# Side-chain replacements in a nanobody directed at mini-ribonuclease 3

The site on mini-ribonuclease 3 from Bacillota posed a problem of mixed chemistry. Its largely helical surface set aliphatic and aromatic side chains among amides and carboxylates, so a binder had to cover nonpolar patches while compensating polar groups for the water they lost. A series of nanobody variants was ranked against this surface. All structures and effects on binding were computed, and none was tested by experiment.

Target sequence: MRTYSPITLAFVGDAVYELLVRQYIAQHMNAPANKLHLKAVERVCCTFQSQAFARIEPVLTQEEADVFRRGRNSSTQRVPKHAKPVEYRRATGVEALFGYLYLKGDNQRIEELFARMMEDEGKTDSDSAQEKDNAQSHE

Starting nanobody: QLQLVESGGGLVQAGGSMRLSCAASNNIFYLLVGWHRQAPGKQRELVAKIYIDSITDADSVKGRFTISRDNTKNTVYLQMNSLKVEDTAVYYCAALSVLKGQLYWGQGTQVTVSS

Predicted starting complex, target first:
């Protein structure tokens, strides 16, 4: 397999991740293009990617975690004015991971990680709700 | 290769309820999974689908059918309530890998609703 820089991996992974987000949004709604775009932006922003990464971090292989760290550590340039640098770097790490998996042809792994990132926060983070939720109980 | 096996079909009286199961040979929590049905002489139609936390049902069954899943059992369910004679059909489970563009079908289970 060719060795790609972390910046190259994130460049590819940005597109892969955004494609999946757009597919995901399309499954939820049939709406005007501007509304679809706004919903996609919510999930591709670095705040969302950084928070959603917490859901996949425990299930990454060592190789995947290494790729994430290289992407995160490579993003020291041009943090957007209103973005938190930590979140921006974590988002770049996520994109590098998705780019890596895509370029090695591991489409199933991409879909597995993406689904974990998109999972309803209420089922994972909200323990106080009275819900009969056993889908995310045990490994 | 992913295998899907439907079960739970049979004969039921109008107004009754029935739950279909779609058991998968592998983990399917990351796939778009749907129930389709085909009545005699009609085209196969989507009844309900689930993708991650997104659930959609067709207008023809709105409010009567509920799709759900149990990831620990690799199983997707279709709870069918307030059944009508026109719900009589063969019901199929389908799963789609978005990135591969690959669609997997079960062999179907017959549901017959008698008046």
């Amino acid at each position: 397999m060719r060795t790609y820089s972390p910046i190259t991996l994130a460049f590819v992974g940005d597109a892969v991740y955004e494609l999946l987000v757009r597919q995901y949004i399309a499954q939820h709604m049939n709406a005007p293009a501007n509304k679809l775009h706004l919903k996609a932006v919510e999930r591709v922003c670095c705040t969302f990617q950084s928070q959603a990464f917490a859901r996949i971090e425990p299930v990454l292989t060592q190789e995947e975690a290494d790729v994430f760290r290289r992407g995160r550590n490579s993003s020291t340039q041009r943090v957007p004015k209103h973005a938190k640098p930590v979140e921006y770097r974590r988002a770049t790490g996520v994109e590098a991971l998705f780019g890596y998996l895509y370029l090695k042809g591991d489409n199933q792994r991409i879909e597995e990680l993406f689904a974990r990132m998109m999972e309803d926060e209420g089922k994972t983070d909200s323990d106080s709700a009275q819900e009969k939720d056993n889908a995310q109980s045990h490994e | 290769q992913l295998q899907l096996v439907e079960s739970g079909g049979g004969l039921v009286q109008a107004g009754g309820s029935m739950r279909l199961s779609c058991a998968a040979s592998n983990n399917i929590f990351y796939l778009l999974v749907g129930w389709h049905r085909q009545a005699p002489g009609k085209q196969r139609e989507l009844v309900a689908k689930i993708y991650i936390d997104s659930i959609t049902d067709a207008d023809s069954v709105k409010g009567r059918f509920t799709i759900s899943r149990d990831n620990t059992k690799n199983t997707v369910y279709l709870q069918m309530n307030s059944l009508k004679v026109e719900d009589t059909a063969v019901y199929y489970c389908a799963a789609l890998s978005v990135l591969k563009g690959q669609l997997y079908w079960g062999q179907g289970t017959q549901v017959t609703v008698s008046s």

Residues were numbered sequentially along each chain, without an antibody numbering scheme. In each round, replacements were made in the best nanobody so far, termed the incumbent.

## 1. Tyr51 to Leu

Compared with the starting design, Tyr51 to Leu gave far weaker predicted binding. This CDR2 tyrosine had rested against target Tyr24 and Gln27, whereas the variant could not be placed reliably on the target. Leucine lacks both the flat ring and the hydroxyl, and either loss could have been responsible.

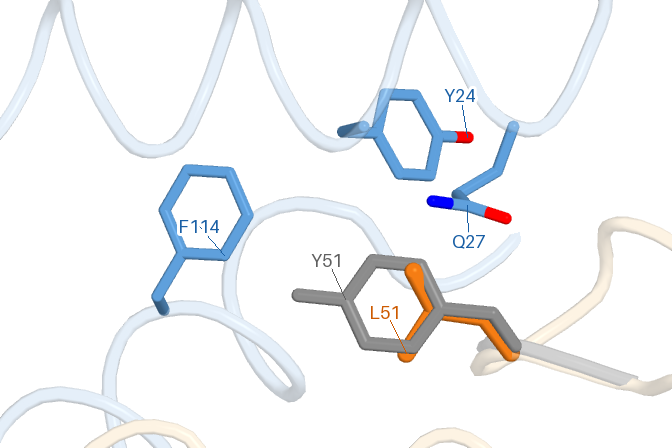
Tyr51 to Leu, overlaid on the earlier pose, with the old side chain in gray, the new one in orange and target Tyr24, Gln27 and Phe114 in blue. Throughout, dashed lines are the polar contacts of just the one model drawn; some don't hold up in repeat predictions, and the text doesn't count them.

## 2. Ser54 to His

With Ser54 to His, modeled binding improved, and the variant became the incumbent. The CDR2 serine had touched target His28 and hydrogen-bonded to the backbone of Gln27. Histidine exchanged that bond for one to target Tyr24 and lay against both Tyr24 and His28, while binder Ile52 gained contact with target Glu119. A polar ring probably suited these aromatic neighbors because it could pack and hydrogen-bond at once.

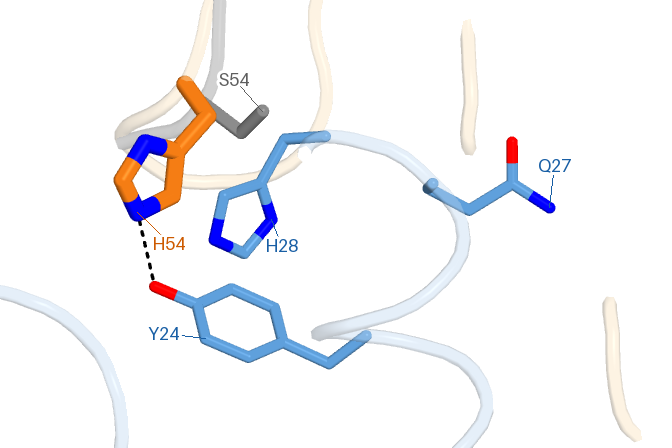
Ser54 to His, with target Tyr24, Gln27 and His28.

## 3. Leu32 to Lys

Computed binding strength for the Leu32 to Lys variant was far below the incumbent's. The CDR1 leucine had only grazed target Gln27, yet with lysine no dependable binding arrangement emerged. So light a contact did not explain the size of the loss, although a charge may have been difficult to accommodate there.

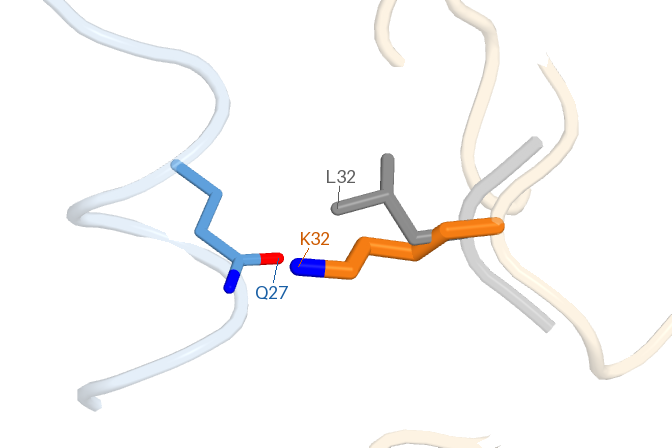
Leu32 to Lys, with target Gln27.

## 4. His54 to Leu

His54 to Leu was expected to weaken the complex, and histidine was retained. Leucine preserved the packing against target Tyr24 and His28 but could not form the hydrogen bond to Tyr24. This suggested that histidine contributed through its polarity as well as its bulk.

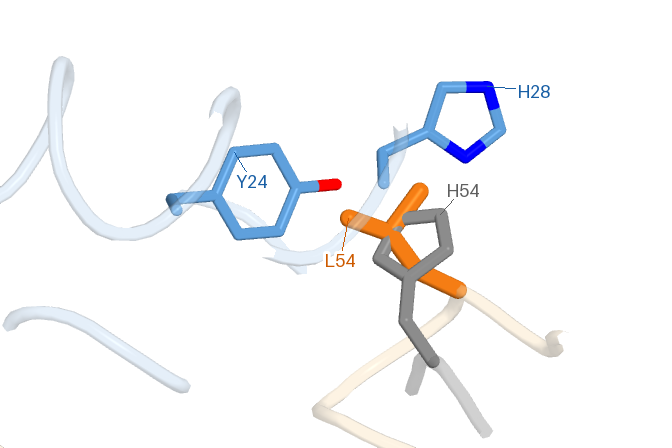
His54 to Leu, with target Tyr24 and His28.

## 5. Ile52 to Phe

Against the incumbent, Ile52 to Phe was far weaker in predicted binding. The CDR2 isoleucine had nestled among target Tyr24, Phe114, Ala115, Met118 and Glu119, and the variant had no well-defined placement. Because phenylalanine is also hydrophobic, its larger size and rigid shape were the likelier difficulty.

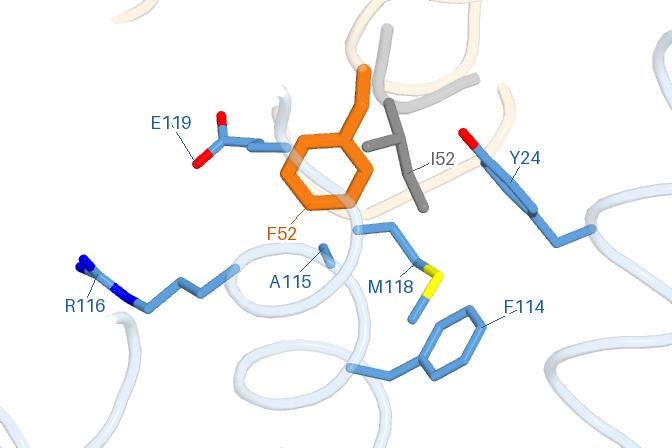
Ile52 to Phe, overlaid on the earlier pose, with target Tyr24, Phe114, Ala115, Arg116, Met118 and Glu119.

## 6. Tyr51 to Phe

In the case of Tyr51 to Phe, modeled binding suffered greatly. The ring that had met target Tyr24 and Gln27 was preserved, but the complex could no longer be modeled with confidence. Together with the leucine result, this pointed to a role for the hydroxyl, although no hydrogen bond from it to the target had been identified.

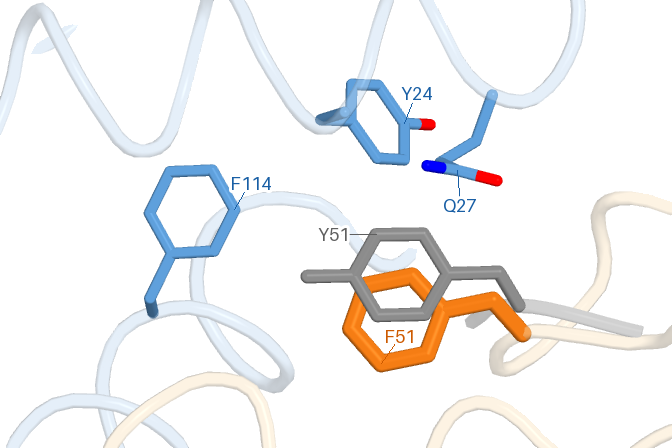
Tyr51 to Phe, overlaid on the earlier pose, with target Tyr24, Gln27 and Phe114.

## 7. Phe29 to Asn and Gly101 to Gln

Predicted binding strength for the variant combining Phe29 to Asn with Gly101 to Gln exceeded the incumbent's, and both replacements were carried forward. In the incumbent, neither original residue had made a persistent target contact. Asn29 in CDR1 now brushed target Ala115, and Gln101 in CDR3 lightly met target Gln23. The nanobody also shifted, and its Lys100 gained contact with target Asn107. The benefit may have come from this repositioning, but could not be assigned to either replacement alone.

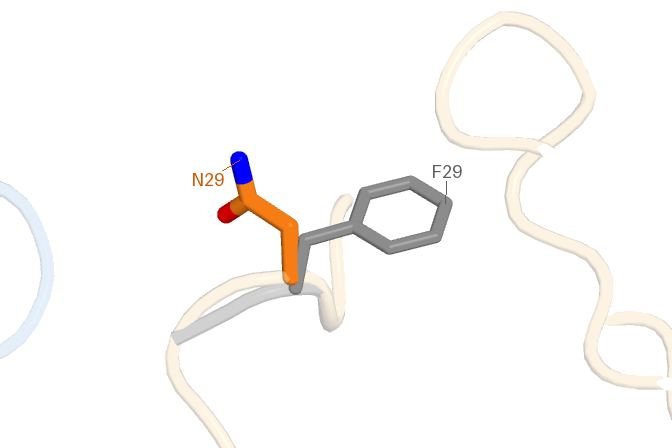
Phe29 to Asn, with the earlier binder overlaid on the new pose and no target residue near enough to be drawn.

## 8. Ile52 to Asn

Ile52 to Asn was expected to weaken the complex severely. Isoleucine had still occupied the patch formed by target Tyr24, Phe114, Ala115, Met118 and Glu119, while the variant yielded no credible docking geometry. An amide was probably too polar for this mostly nonpolar surface. With the phenylalanine result, this implied a need for both hydrophobicity and a compact shape.

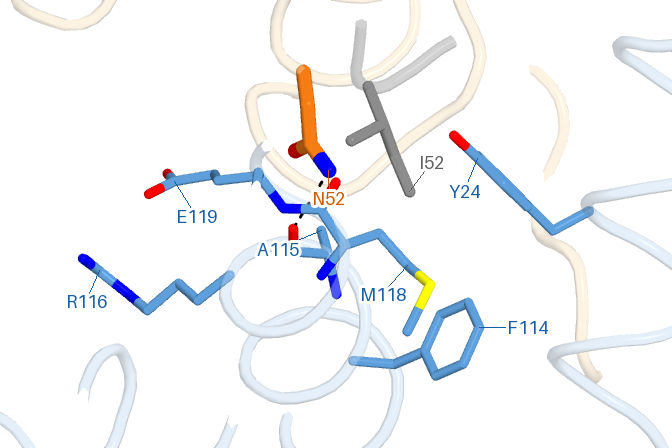
Ile52 to Asn, with target Tyr24, Phe114, Ala115, Arg116, Met118 and Glu119.

## 9. Asp53 to Val

Relative to the incumbent, Asp53 to Val gave much weaker computed binding. The CDR2 aspartate had hydrogen-bonded to target Tyr24, and the variant's position on the target was uncertain. A valine side chain cannot accept that bond, which plausibly contributed to the loss.

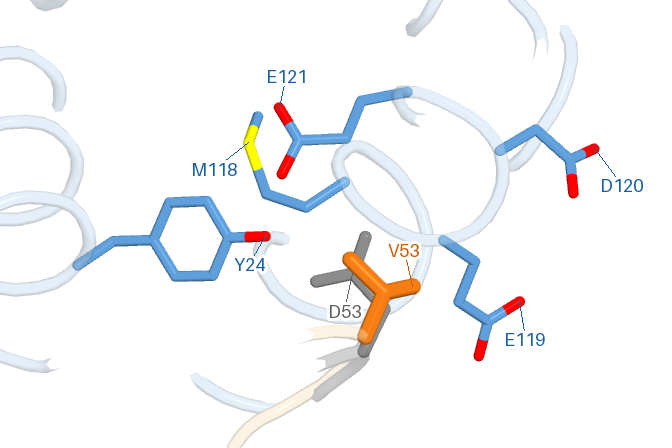
Asp53 to Val, with target Tyr24, Met118, Glu119, Asp120 and Glu121.

## 10. Asp53 to Leu

With Asp53 to Leu, predicted binding deteriorated sharply, and again no trustworthy complex was obtained. Leucine branches farther from the backbone than valine but is equally unable to bond to target Tyr24. The shared loss of the carboxylate was therefore a likelier explanation than valine's particular shape.

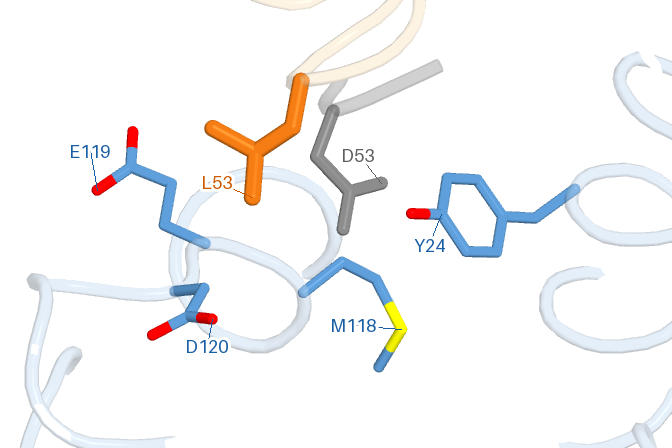
Asp53 to Leu, with target Tyr24, Met118, Glu119 and Asp120.

## 11. Lys100 to Thr

Modeled binding strength for the Lys100 to Thr variant was far higher, and it replaced the incumbent. Both side chains at this CDR3 position leaned on target Asn107, so the contacts alone did not account for the gain. The pose shifted, however, and the short, branched threonine may have helped the loop settle more favorably.

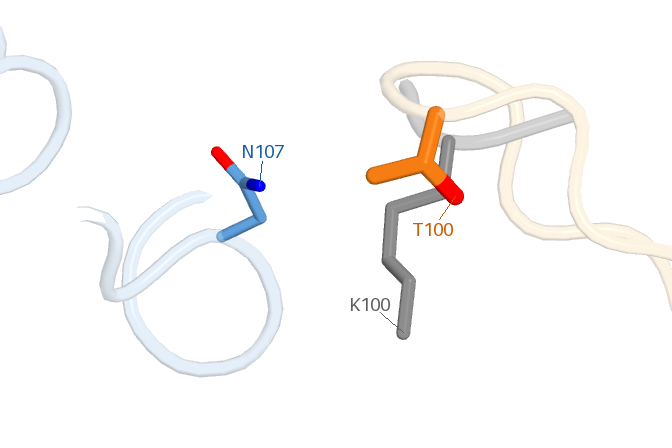
Lys100 to Thr, with target Asn107.

## 12. Thr100 to Asn

Thr100 to Asn was expected to destabilize the complex greatly, so threonine stayed. Asparagine replaced packing against target Asn107 with a hydrogen bond to it. Elsewhere, binder Leu32 lost contact with target Gln27, and the backbone of binder Val98 lost its hydrogen bond to target Gln23. The new local bond apparently did not repay a poorer fit across the interface.

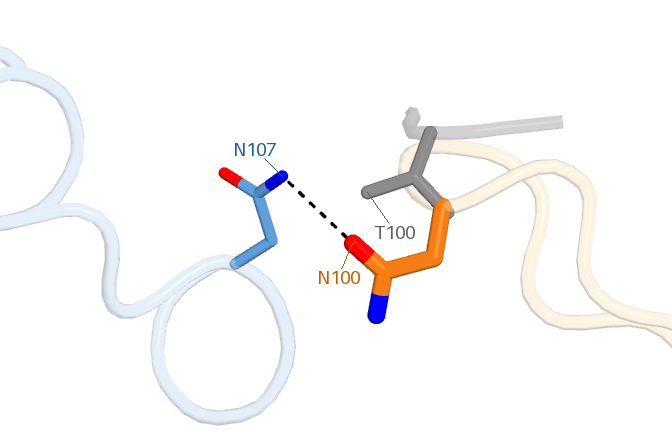
Thr100 to Asn, with target Asn107.

## 13. Leu99 to Tyr

Set against the incumbent, Leu99 to Tyr was predicted to bind more weakly. Tyrosine kept this CDR3 residue's contacts with target Leu20, Asn107, Ile110 and Glu111, including the bond from its backbone to Glu111. The nanobody moved, however: its Lys49 lost hydrogen bonding to target Gln27, and its Ile52 parted from target Phe114. The larger ring seemed to be accommodated at the expense of CDR2.

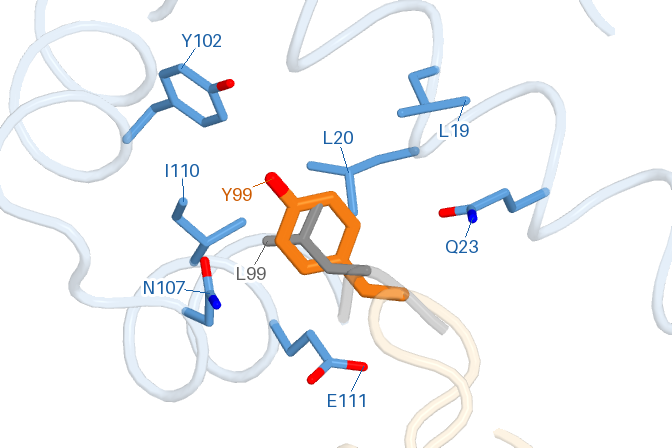
Leu99 to Tyr, with target Leu19, Leu20, Gln23, Tyr102, Asn107, Ile110 and Glu111.

## 14. Asp53 to Tyr

As for Asp53 to Tyr, computed binding suffered heavily. Aspartate had bonded to target Tyr24 while lying near the like charge of Asp120; tyrosine instead rested on target Glu119 and Gly122. In the altered pose, binder Ile52 left target Phe114, and binder His54 lost a hydrogen bond it had by then formed with target His28. As with valine and leucine, any relief of charge repulsion appeared insufficient to offset the missing bond to Tyr24.

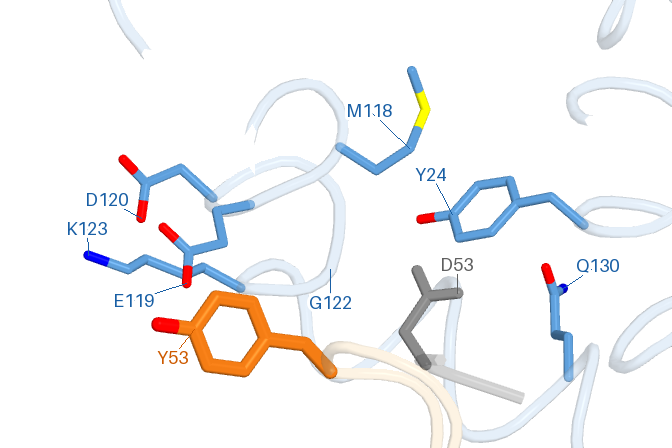
Asp53 to Tyr, with target residues including Tyr24, Glu119, Asp120 and Gly122.

## 15. Ser97 to Lys and Leu99 to Gln

Predicted binding strength for the variant pairing Ser97 to Lys with Leu99 to Gln fell far short of the incumbent's. Binder Ser97 had hydrogen-bonded to target Glu111, and binder Leu99 had covered target Leu20, Asn107, Ile110 and Glu111. No convincing pose remained, despite the introduction of a charge complementary to Glu111. Lysine may have been too long or glutamine too polar, but their effects could not be separated.

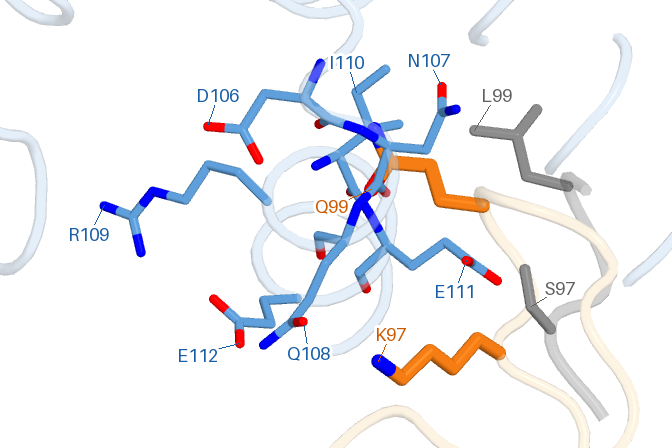
Ser97 to Lys and Leu99 to Gln, overlaid on the earlier pose, with target residues Asp106 through Glu112.

## 16. Ser97 to Tyr

Ser97 to Tyr was expected to loosen the complex, and the incumbent stood. Tyrosine lay against target Gln108 and Glu111 without reproducing serine's hydrogen bond to Glu111. Binder Tyr30 lost contact with target Gln108, and binder Val98 no longer packed against target Gln23. Binder Asp53 was also no longer close to target Asp120, but this evidently did not compensate. A hydroxyl held near the backbone seemed to fit better than one at the end of a ring.

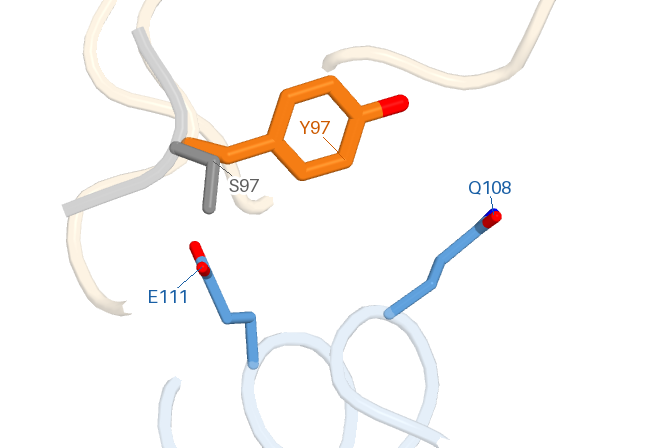
Ser97 to Tyr, with target Gln108 and Glu111.

## The highest-ranked design

The best design combined Phe29 to Asn, Ser54 to His, Lys100 to Thr and Gly101 to Gln, and was predicted to bind far more strongly than the start, with a confidently modeled interface.

Final sequence: QLQLVESGGGLVQAGGSMRLSCAASNNINYLLVGWHRQAPGKQRELVAKIYIDHITDADSVKGRFTISRDNTKNTVYLQMNSLKVEDTAVYYCAALSVLTQQLYWGQGTQVTVSS

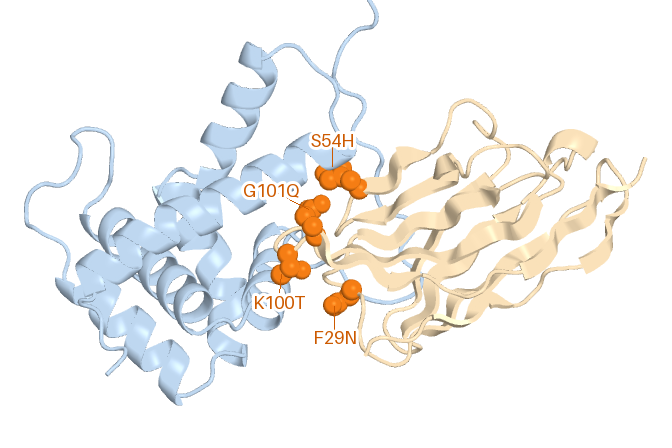
The final complex, with the target in pale blue, the binder in pale orange and side chains that differ from the start as orange spheres.

## What the target favored in a binder

In CDR2, the predictions favored a compact hydrophobic residue flanked by polar groups. Binder Ile52 covered the patch around target Phe114, Ala115 and Met118. The binder's Asp53 carboxylate and His54 ring bonded to target Tyr24, and His54 also engaged target His28. Binder Tyr51 and Leu32, the latter from CDR1, rested against target Gln27, which also hydrogen-bonded to binder Lys49.

In CDR3, the models favored a small hydroxyl side chain at 97, an aliphatic leucine at 99 against target Leu20 and Ile110, and threonine at 100 beside target Asn107. Target Glu111 was held by binder Ser97 and the backbones of Val98 and Leu99, with binder Tyr30 packed alongside. Binder Tyr30, Lys49 and Val98 were never varied, and Asn29 and Gln101 were supported only as a pair.

The predictions disfavored aromatic bulk at binder positions 52, 97 and 99, an amide at 52 or 100, lysine at 32, and removal of the polar groups at 51, 53 and 54. Neither an added hydrogen bond nor a removed like charge was sufficient when contacts elsewhere were lost, and the preferred designs kept CDR2 and CDR3 seated together.